# Interface mutations in a minibinder against a DNA polymerase V subunit

The target is the translesion error-prone DNA polymerase V autoproteolytic subunit from Saprospirales.

Target sequence: MSKTEGRGIVVPVIPIARLSLQLPFFSAVAAGFPSPADDYLQKRLDLNEYCIRNRAATFFVEVEGDSMTGAGIYEGDILVVDRSLDYKAGDVVIAYLDEGFTVKRLIRVAGRWYLKPENPGYELIELLEGMEVVIWGVVTYVVHKPYEL

Starting minibinder: QSDEEIDQAMFKMQDEIMEDYAAEMEAAKDDPKEAEKAKKKFRKRMRKYIRRQGVQDFEGEGFTKEDRREAARAAQAEEEEE

Structure prediction before any mutation:
Amino acid sequence: MSKTEGRGIVVPVIPIARLSLQLPFFSAVAAGFPSPADDYLQKRLDLNEYCIRNRAATFFVEVEGDSMTGAGIYEGDILVVDRSLDYKAGDVVIAYLDEGFTVKRLIRVAGRWYLKPENPGYELIELLEGMEVVIWGVVTYVVHKPYEL
Amino acid sequence: QSDEEIDQAMFKMQDEIMEDYAAEMEAAKDDPKEAEKAKKKFRKRMRKYIRRQGVQDFEGEGFTKEDRREAARAAQAEEEEE
Repeated sequence: MSKTEGRGIVVPVIPIARLSLQLPFFSAVAAGFPSPADDYLQKRLDLNEYCIRNRAATFFVEVEGDSMTGAGIYEGDILVVDRSLDYKAGDVVIAYLDEGFTVKRLIRVAGRWYLKPENPGYELIELLEGMEVVIWGVVTYVVHKPYEL
Repeated sequence: QSDEEIDQAMFKMQDEIMEDYAAEMEAAKDDPKEAEKAKKKFRKRMRKYIRRQGVQDFEGEGFTKEDRREAARAAQAEEEEE
């Protein structure tokens, strides 16, 4: 029987001071493995610039709980959240509901809106007129650390 | 007041709420009683914020930037009324 109240609560992470950090970037080539080559060392990527389209609108949160594991979002992951985006059905969002923040997928089924956990052990939440719900922002990236000790 | 300025004011207000909460939770990380105080304070601020911004309406295809700006203008006008 599945009726848990683990809601994927997130812990706020304050935006860090911006630093420009261009690091070597190697892409997989169409025909094979990436190889170390001088030409590849000329490509650069600053991950902050890659992930952050609108700095004033963007913040990070740390995931607590397991309500989104079906979407590849696990406890301890860092979410990149953009408040400037219009949200739509299918987006993963940060929502304030029931006096707390949660991460869920926003869906629309038969004209009705829901916050959907991506874990069968959690209940779908229908968004009804008059509910105190705020969609805080859209999750655009997940930073997952597979290394654990 | 431009659309960008309305957005920035809303983000700043949200940032202040979240920054204060994060700082208070960090200061209380080894003290469950202080952490609960921080959570209660945060919840009060959020209820006040939601009341001023209005409840989001999910009757359409989504919630646009213009909808957010409209809610922020209404909350700002209510705040400035004496």

Nothing here has been assayed; all structures and effects on binding are computed predictions.

## The binder's helices and their target partners

The first candidate, F11Y/M18W/M46Y, is predicted to bind far more loosely than the starting design. Originally, the binder's F11 in helix 1 rests against target A56, A57, R83 and S84, while its M18 and M46, from helices 1 and 2, meet target W136. The mutant has no reliable bound structure, possibly because rigid rings cannot fit where flexible methionines do.

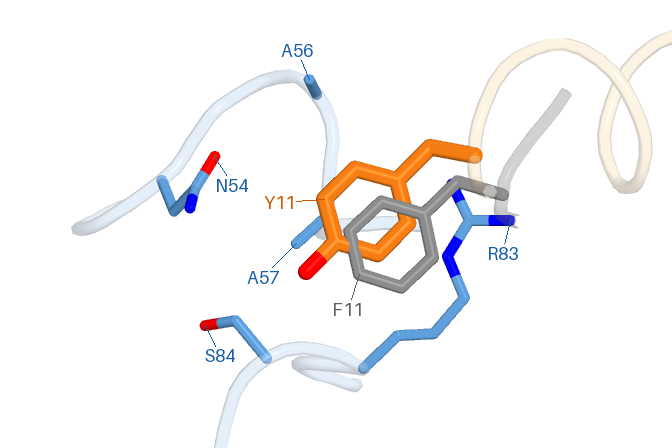
F11Y beside target A56, A57, R83 and S84, with the old side chain gray, the new one orange and target residues blue. Dashes in these pictures mark polar contacts in a single prediction; the text goes by what most predictions agree on, which may be fewer bonds.

The F11Y/R45N/G62V variant shows better predicted binding and becomes the working design. Y11 keeps most of the phenylalanine's contacts, and position 45 in helix 2 stays off the interface. In the binder's loop, valine packs against target D86 where glycine only grazed the surface, and neighbouring F63 gains a backbone-to-backbone hydrogen bond with target Y87. A better-seated loop may explain the gain, although no mutation is isolated.

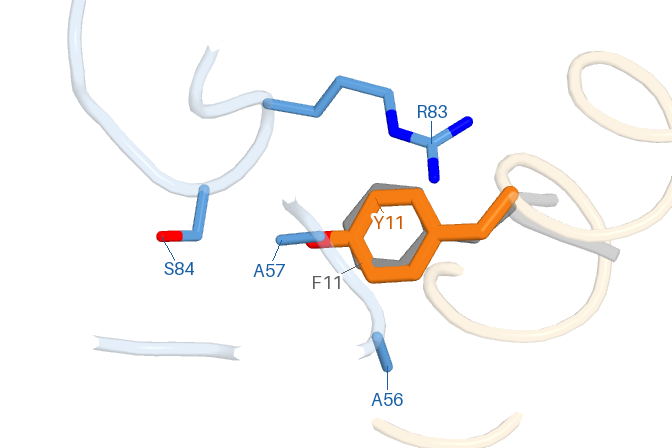
F11Y with target A56, A57, R83 and S84.

Computation indicates that D15K/F42Y/R68K greatly weakens binding. D15 forms a salt bridge with target R83, F42 lies against target Y96 and F101, and R68 in helix 3 hydrogen-bonds to the target backbone. No dependable complex emerges, but lysine at 15 would plausibly turn attraction into repulsion, and lysine at 68 offers fewer hydrogen-bond donors.

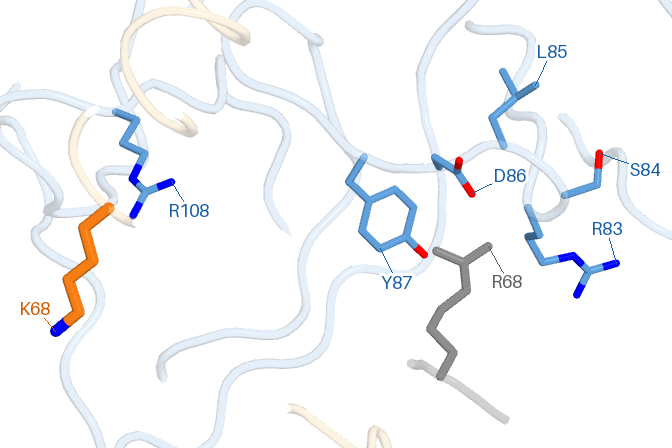
R68K, laid onto the earlier design's pose, near target R83, L85 and Y87.

## The loop and flanking helices

Against the working design, E19R/F58I/G60S is modelled as far worse. Position 19 has no lasting target contact, and serine preserves the backbone hydrogen bond from position 60 to target W113. Isoleucine at 58 bonds to the same tryptophan through its backbone but loses the ring's packing against target W113, L127, V133 and I135, which suggests that this hydrophobic patch needs the broader side chain.

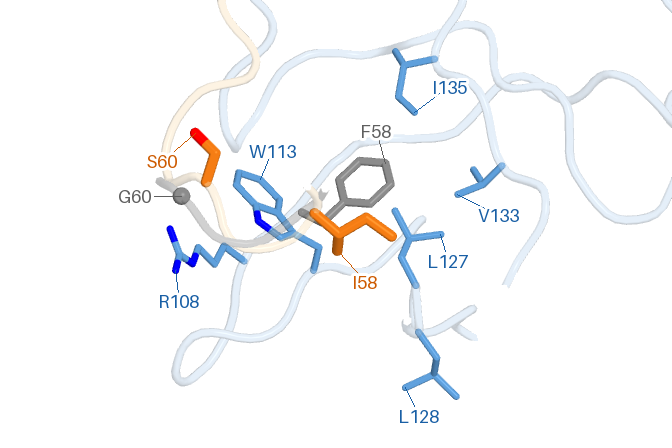
F58I/G60S with target W113, L127, V133 and I135.

Predicted affinity after Y11Q/M46I/F63V is sharply reduced. The mutations remove the rings that meet target A56, A57 and Y87, and put a branched residue where methionine meets target Y96 and W136. Lost hydrophobic fit is a likely cause, though the mutant cannot be placed reliably.

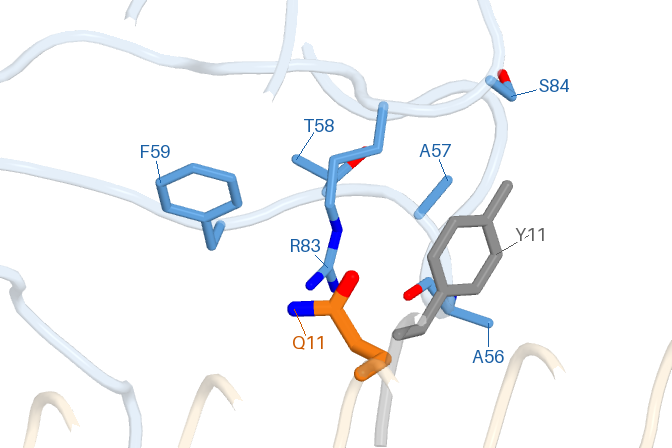
Y11Q, overlaid on the earlier design's pose, near target A56, A57 and R83.

Q56I/E59K/G60S is flagged by the prediction as probably looser than the working design. Q56 lies against target V134 and I135 and hydrogen-bonds to the latter's backbone, whereas isoleucine, lacking an amide, only brushes target V133. K59 removes a like-charge pairing with target E129 and bonds through its backbone to target R108, apparently without compensating.

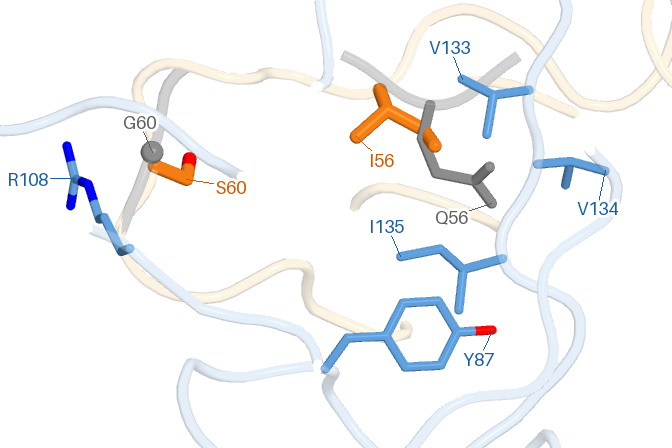
Q56I/G60S with target R108, V133, V134 and I135.

The E59K/V62G/T64G variant shows poorer computed binding. K59 finds no steady partner, and both glycines give up packing against target D86. The backbone pairing of binder F63 with target Y87 gives way to a different hydrogen bond, consistent with a more flexible loop that sits less well.

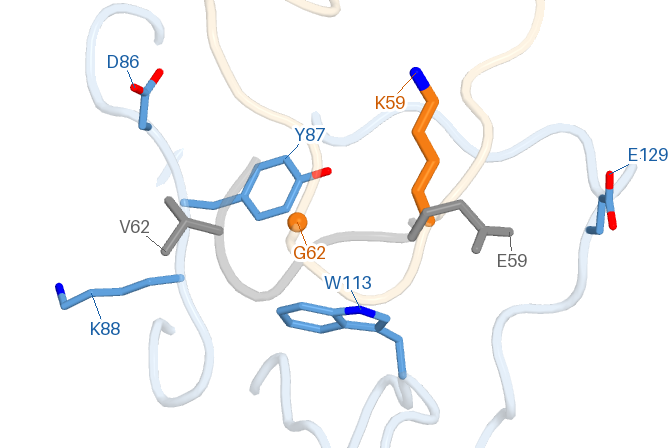
V62G/E59K with target D86, Y87, W113 and E129.

In the screen, Q14I/F58W/R68D is predicted to weaken binding greatly. Isoleucine cannot reproduce the hydrogen bond from Q14 to target R83, nor aspartate those from R68 to the target backbone. Tryptophan may also overfill the site of F58, but there is no trustworthy structure to separate these explanations.

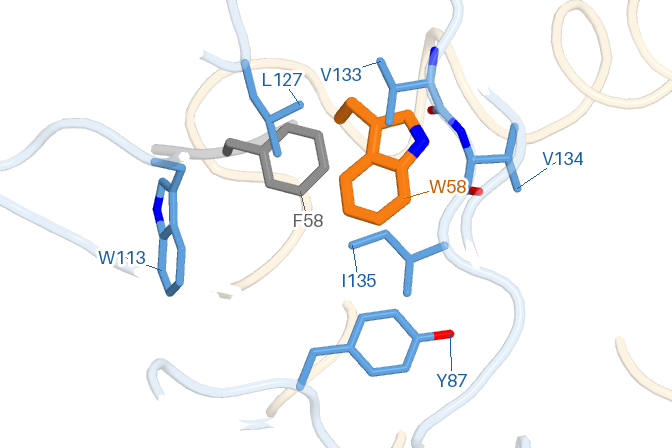
F58W, placed on the earlier design's pose, among target W113, L127, V133 and I135.

Relative to the working design, M18A/E61L/K65L is computed to be much worse. Beforehand, M18 touches target P12, F59 and W136, E61 meets target R108, and K65 in helix 3 meets target S84 and D86. The new arrangement is uncertain; alanine may leave a cavity, and the leucines may suit their polar surroundings poorly.

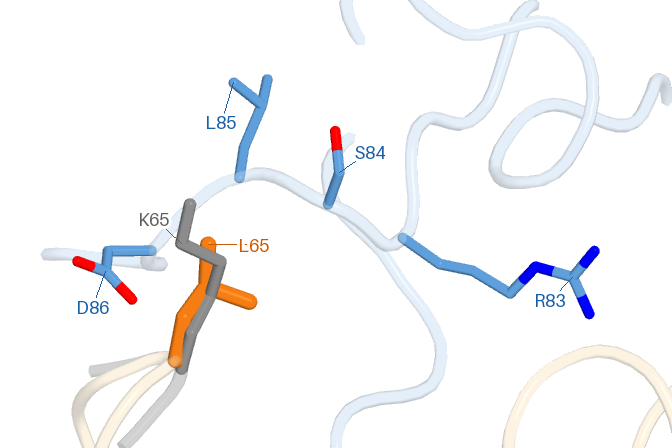
K65L with target R83, S84, L85 and D86.

## Helix 2 and the target's aromatic surface

Expected affinity after Y11F/F42A/D57Y is reduced. Position 11 keeps its contacts, and the previously unengaged loop position 57 now reaches target L128 and E129. Alanine at 42, however, scarcely reaches target Y96 and loses target F101, a loss of aromatic packing that may outweigh the additions.

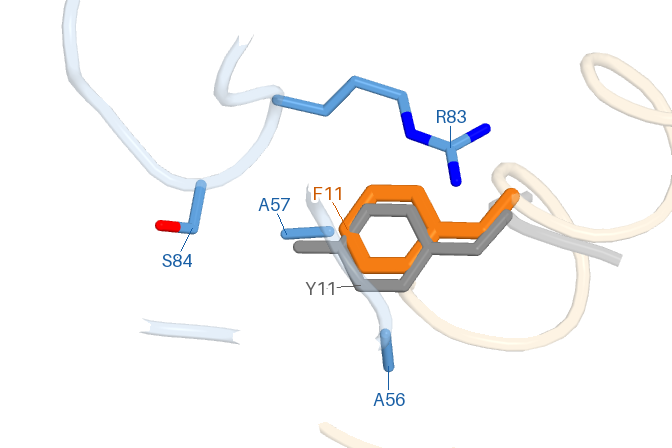
Y11F with target A56, A57, R83 and S84.

E19K/R43Q/M46W is flagged as far looser in the prediction. Position 19 lies off the interface, but neutral glutamine cannot keep the salt bridge from R43 to target E99, and tryptophan at 46 may crowd target Y96 and W136. As with the earlier candidates that replace M46, no convincing complex results.

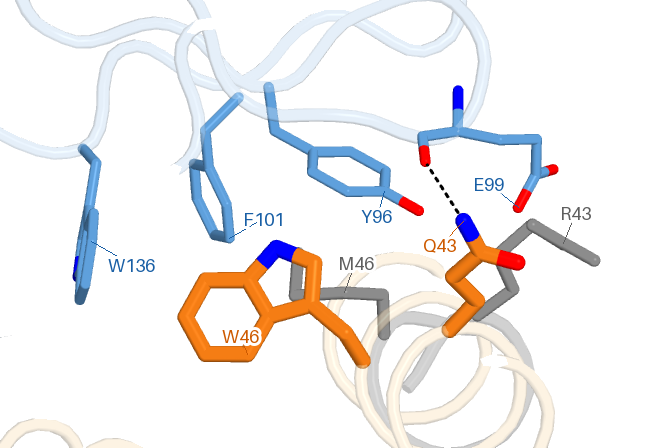
M46W/R43Q with target Y96, E99, F101 and W136.

## The loop around target D86, Y87 and V133

The D15S/D57E/F63I variant shows much poorer predicted binding. Serine forfeits the salt bridge to target R83, isoleucine replaces the ring against target Y87, and D57 has no stable contact to lose. The binding mode is unresolved, but branching near the backbone at 63, as with valine earlier, could disturb the loop.

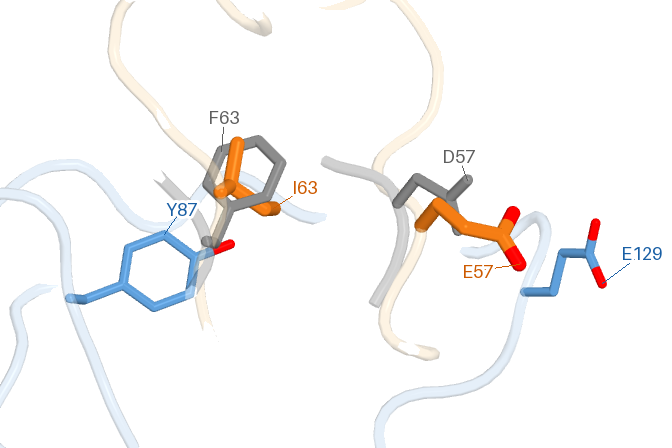
F63I/D57E with target Y87 and E129.

The screen predicts that K44R/N45R/V62G weakens binding. Neither helix 2 position engages the target before or after. Glycine again gives up packing on target D86, which supports a role for V62. Binder M18 also loses target F59 and W136, a distant change that the local contacts do not explain.

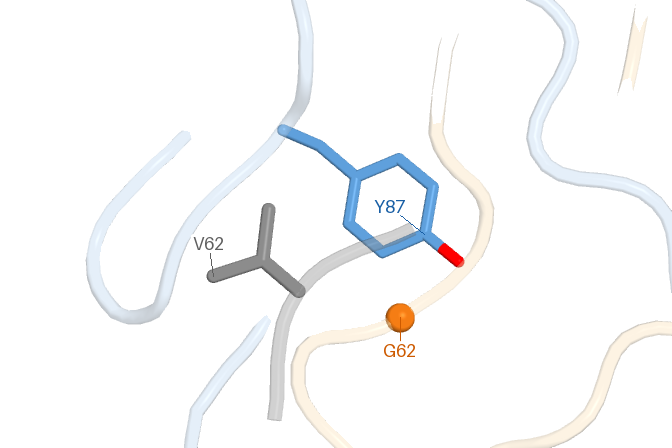
V62G near target Y87, with the old binder laid onto the new pose.

Compared with the working design, Q56Y/E61M/T64H is modelled as worse. Tyrosine loses the hydrogen bond to the backbone of target I135, methionine exchanges target R108 for V133, and histidine hardly meets target D86. The whole binder shifts, perhaps because these loop anchors are released together.

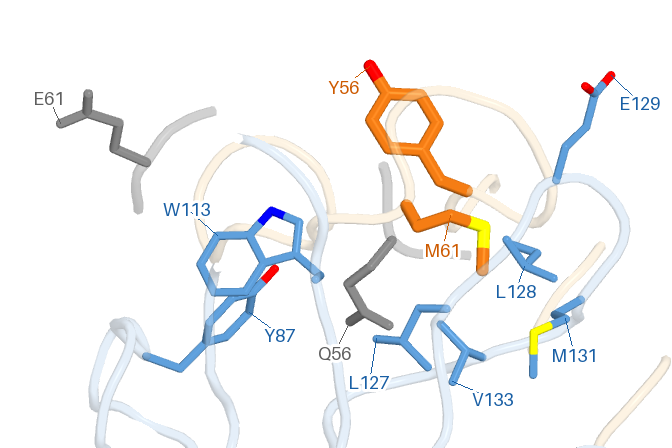
Q56Y/E61M with target Y87, W113, L127 and V133.

Predicted affinity after Q53S/E59S/F63M is improved, and this candidate becomes the working design. Position 53 in helix 2 remains unengaged. Serine at 59 removes the negative charge near target E129, and its backbone bonds to target R108. Unbranched M63 retains both packing and backbone pairing with target Y87. Relief of repulsion may contribute, although it does not rescue the earlier E59K candidates, which also lose loop contacts.

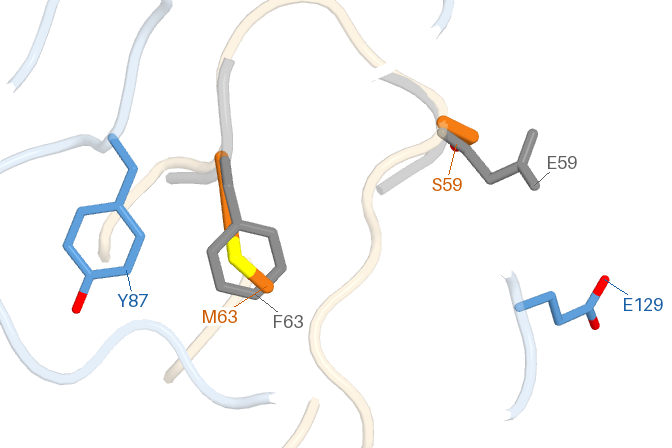
F63M/E59S with target Y87 and E129.

The prediction flags Y11K/G60Q/M63H as much looser than the new working design. Lysine replaces a packed ring with a positive charge near target R83, glutamine adds bulk where the backbone bonds to target W113, and histidine brings polarity against target Y87. Any of these could contribute, as the mutant has no well-defined placement.

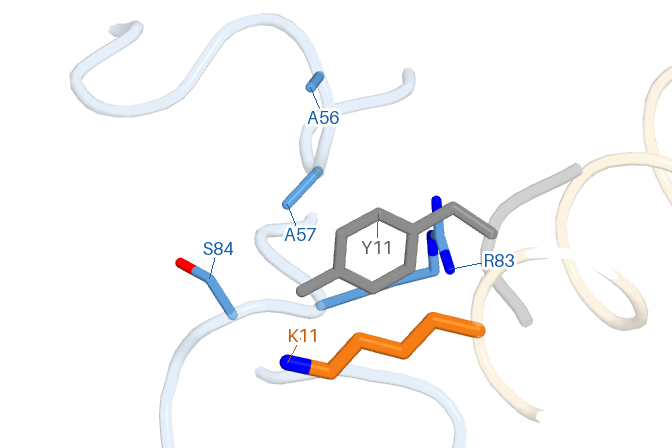
Y11K with target A56, A57, R83 and S84.

The Y11F/Q56F/T64G variant shows far poorer modelled binding. Position 11 holds its contacts, while F56 packs against target L106, W113, L127, V133 and I135 and pairs with the V133 backbone. Against this, the glutamine's hydrogen bond disappears, G64 barely reaches target D86, and S59 loses its bond to target R108. Extra hydrophobic contact apparently cannot replace these interactions, though the size of the drop is not fully explained.

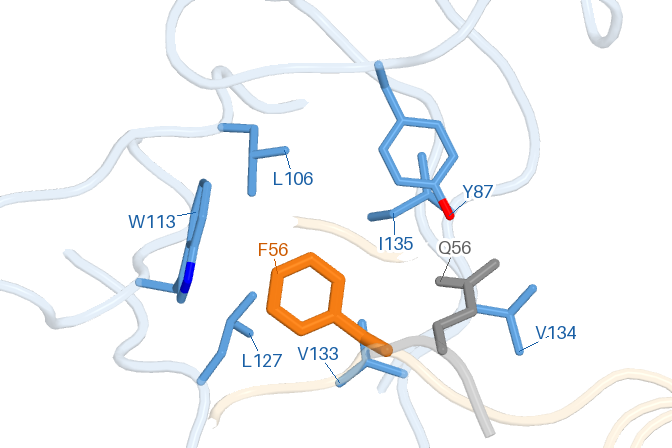
Q56F with target L106, W113, L127, V133 and I135.

## The interface as a whole

The best design carries F11Y/R45N/G62V and Q53S/E59S/F63M, and is predicted to bind far better than the start.

Final sequence: QSDEEIDQAMYKMQDEIMEDYAAEMEAAKDDPKEAEKAKKKFRKNMRKYIRRSGVQDFSGEVMTKEDRREAARAAQAEEEEE

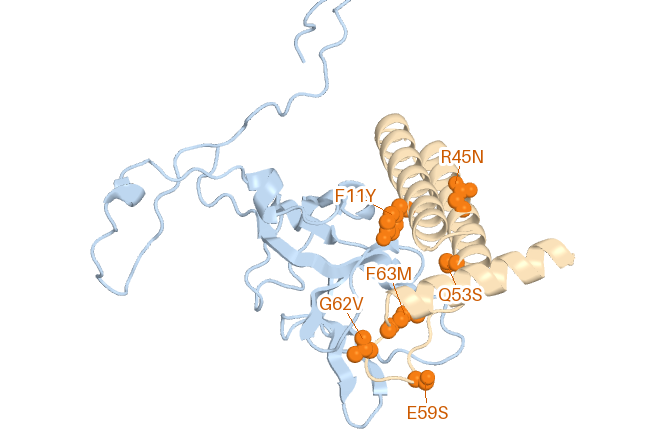
The final complex, with the target pale blue, the binder pale orange and side chains that differ from the start as orange spheres.

Because every candidate combines mutations, preferences at single positions remain inferences. On the binder's helices, the predictions favor aromatic rings at 11 and 42, and flexible methionines at 18 and 46 against target W136. They also favor matched polar groups: Q14 and D15 for target R83, R43 for target E99, and R68 for the target backbone.

In the binder's loop, they favor a hydrogen-bonding glutamine at 56, phenylalanine at 58, a small neutral residue at 59 and glycine at 60. V62 and T64 cover target D86, with methionine or phenylalanine at 63 against target Y87. The predictions disfavor positive charge at 11 or 15, rings at 18, 46 or 56, valine or isoleucine at 63, and glycine at 62 or 64.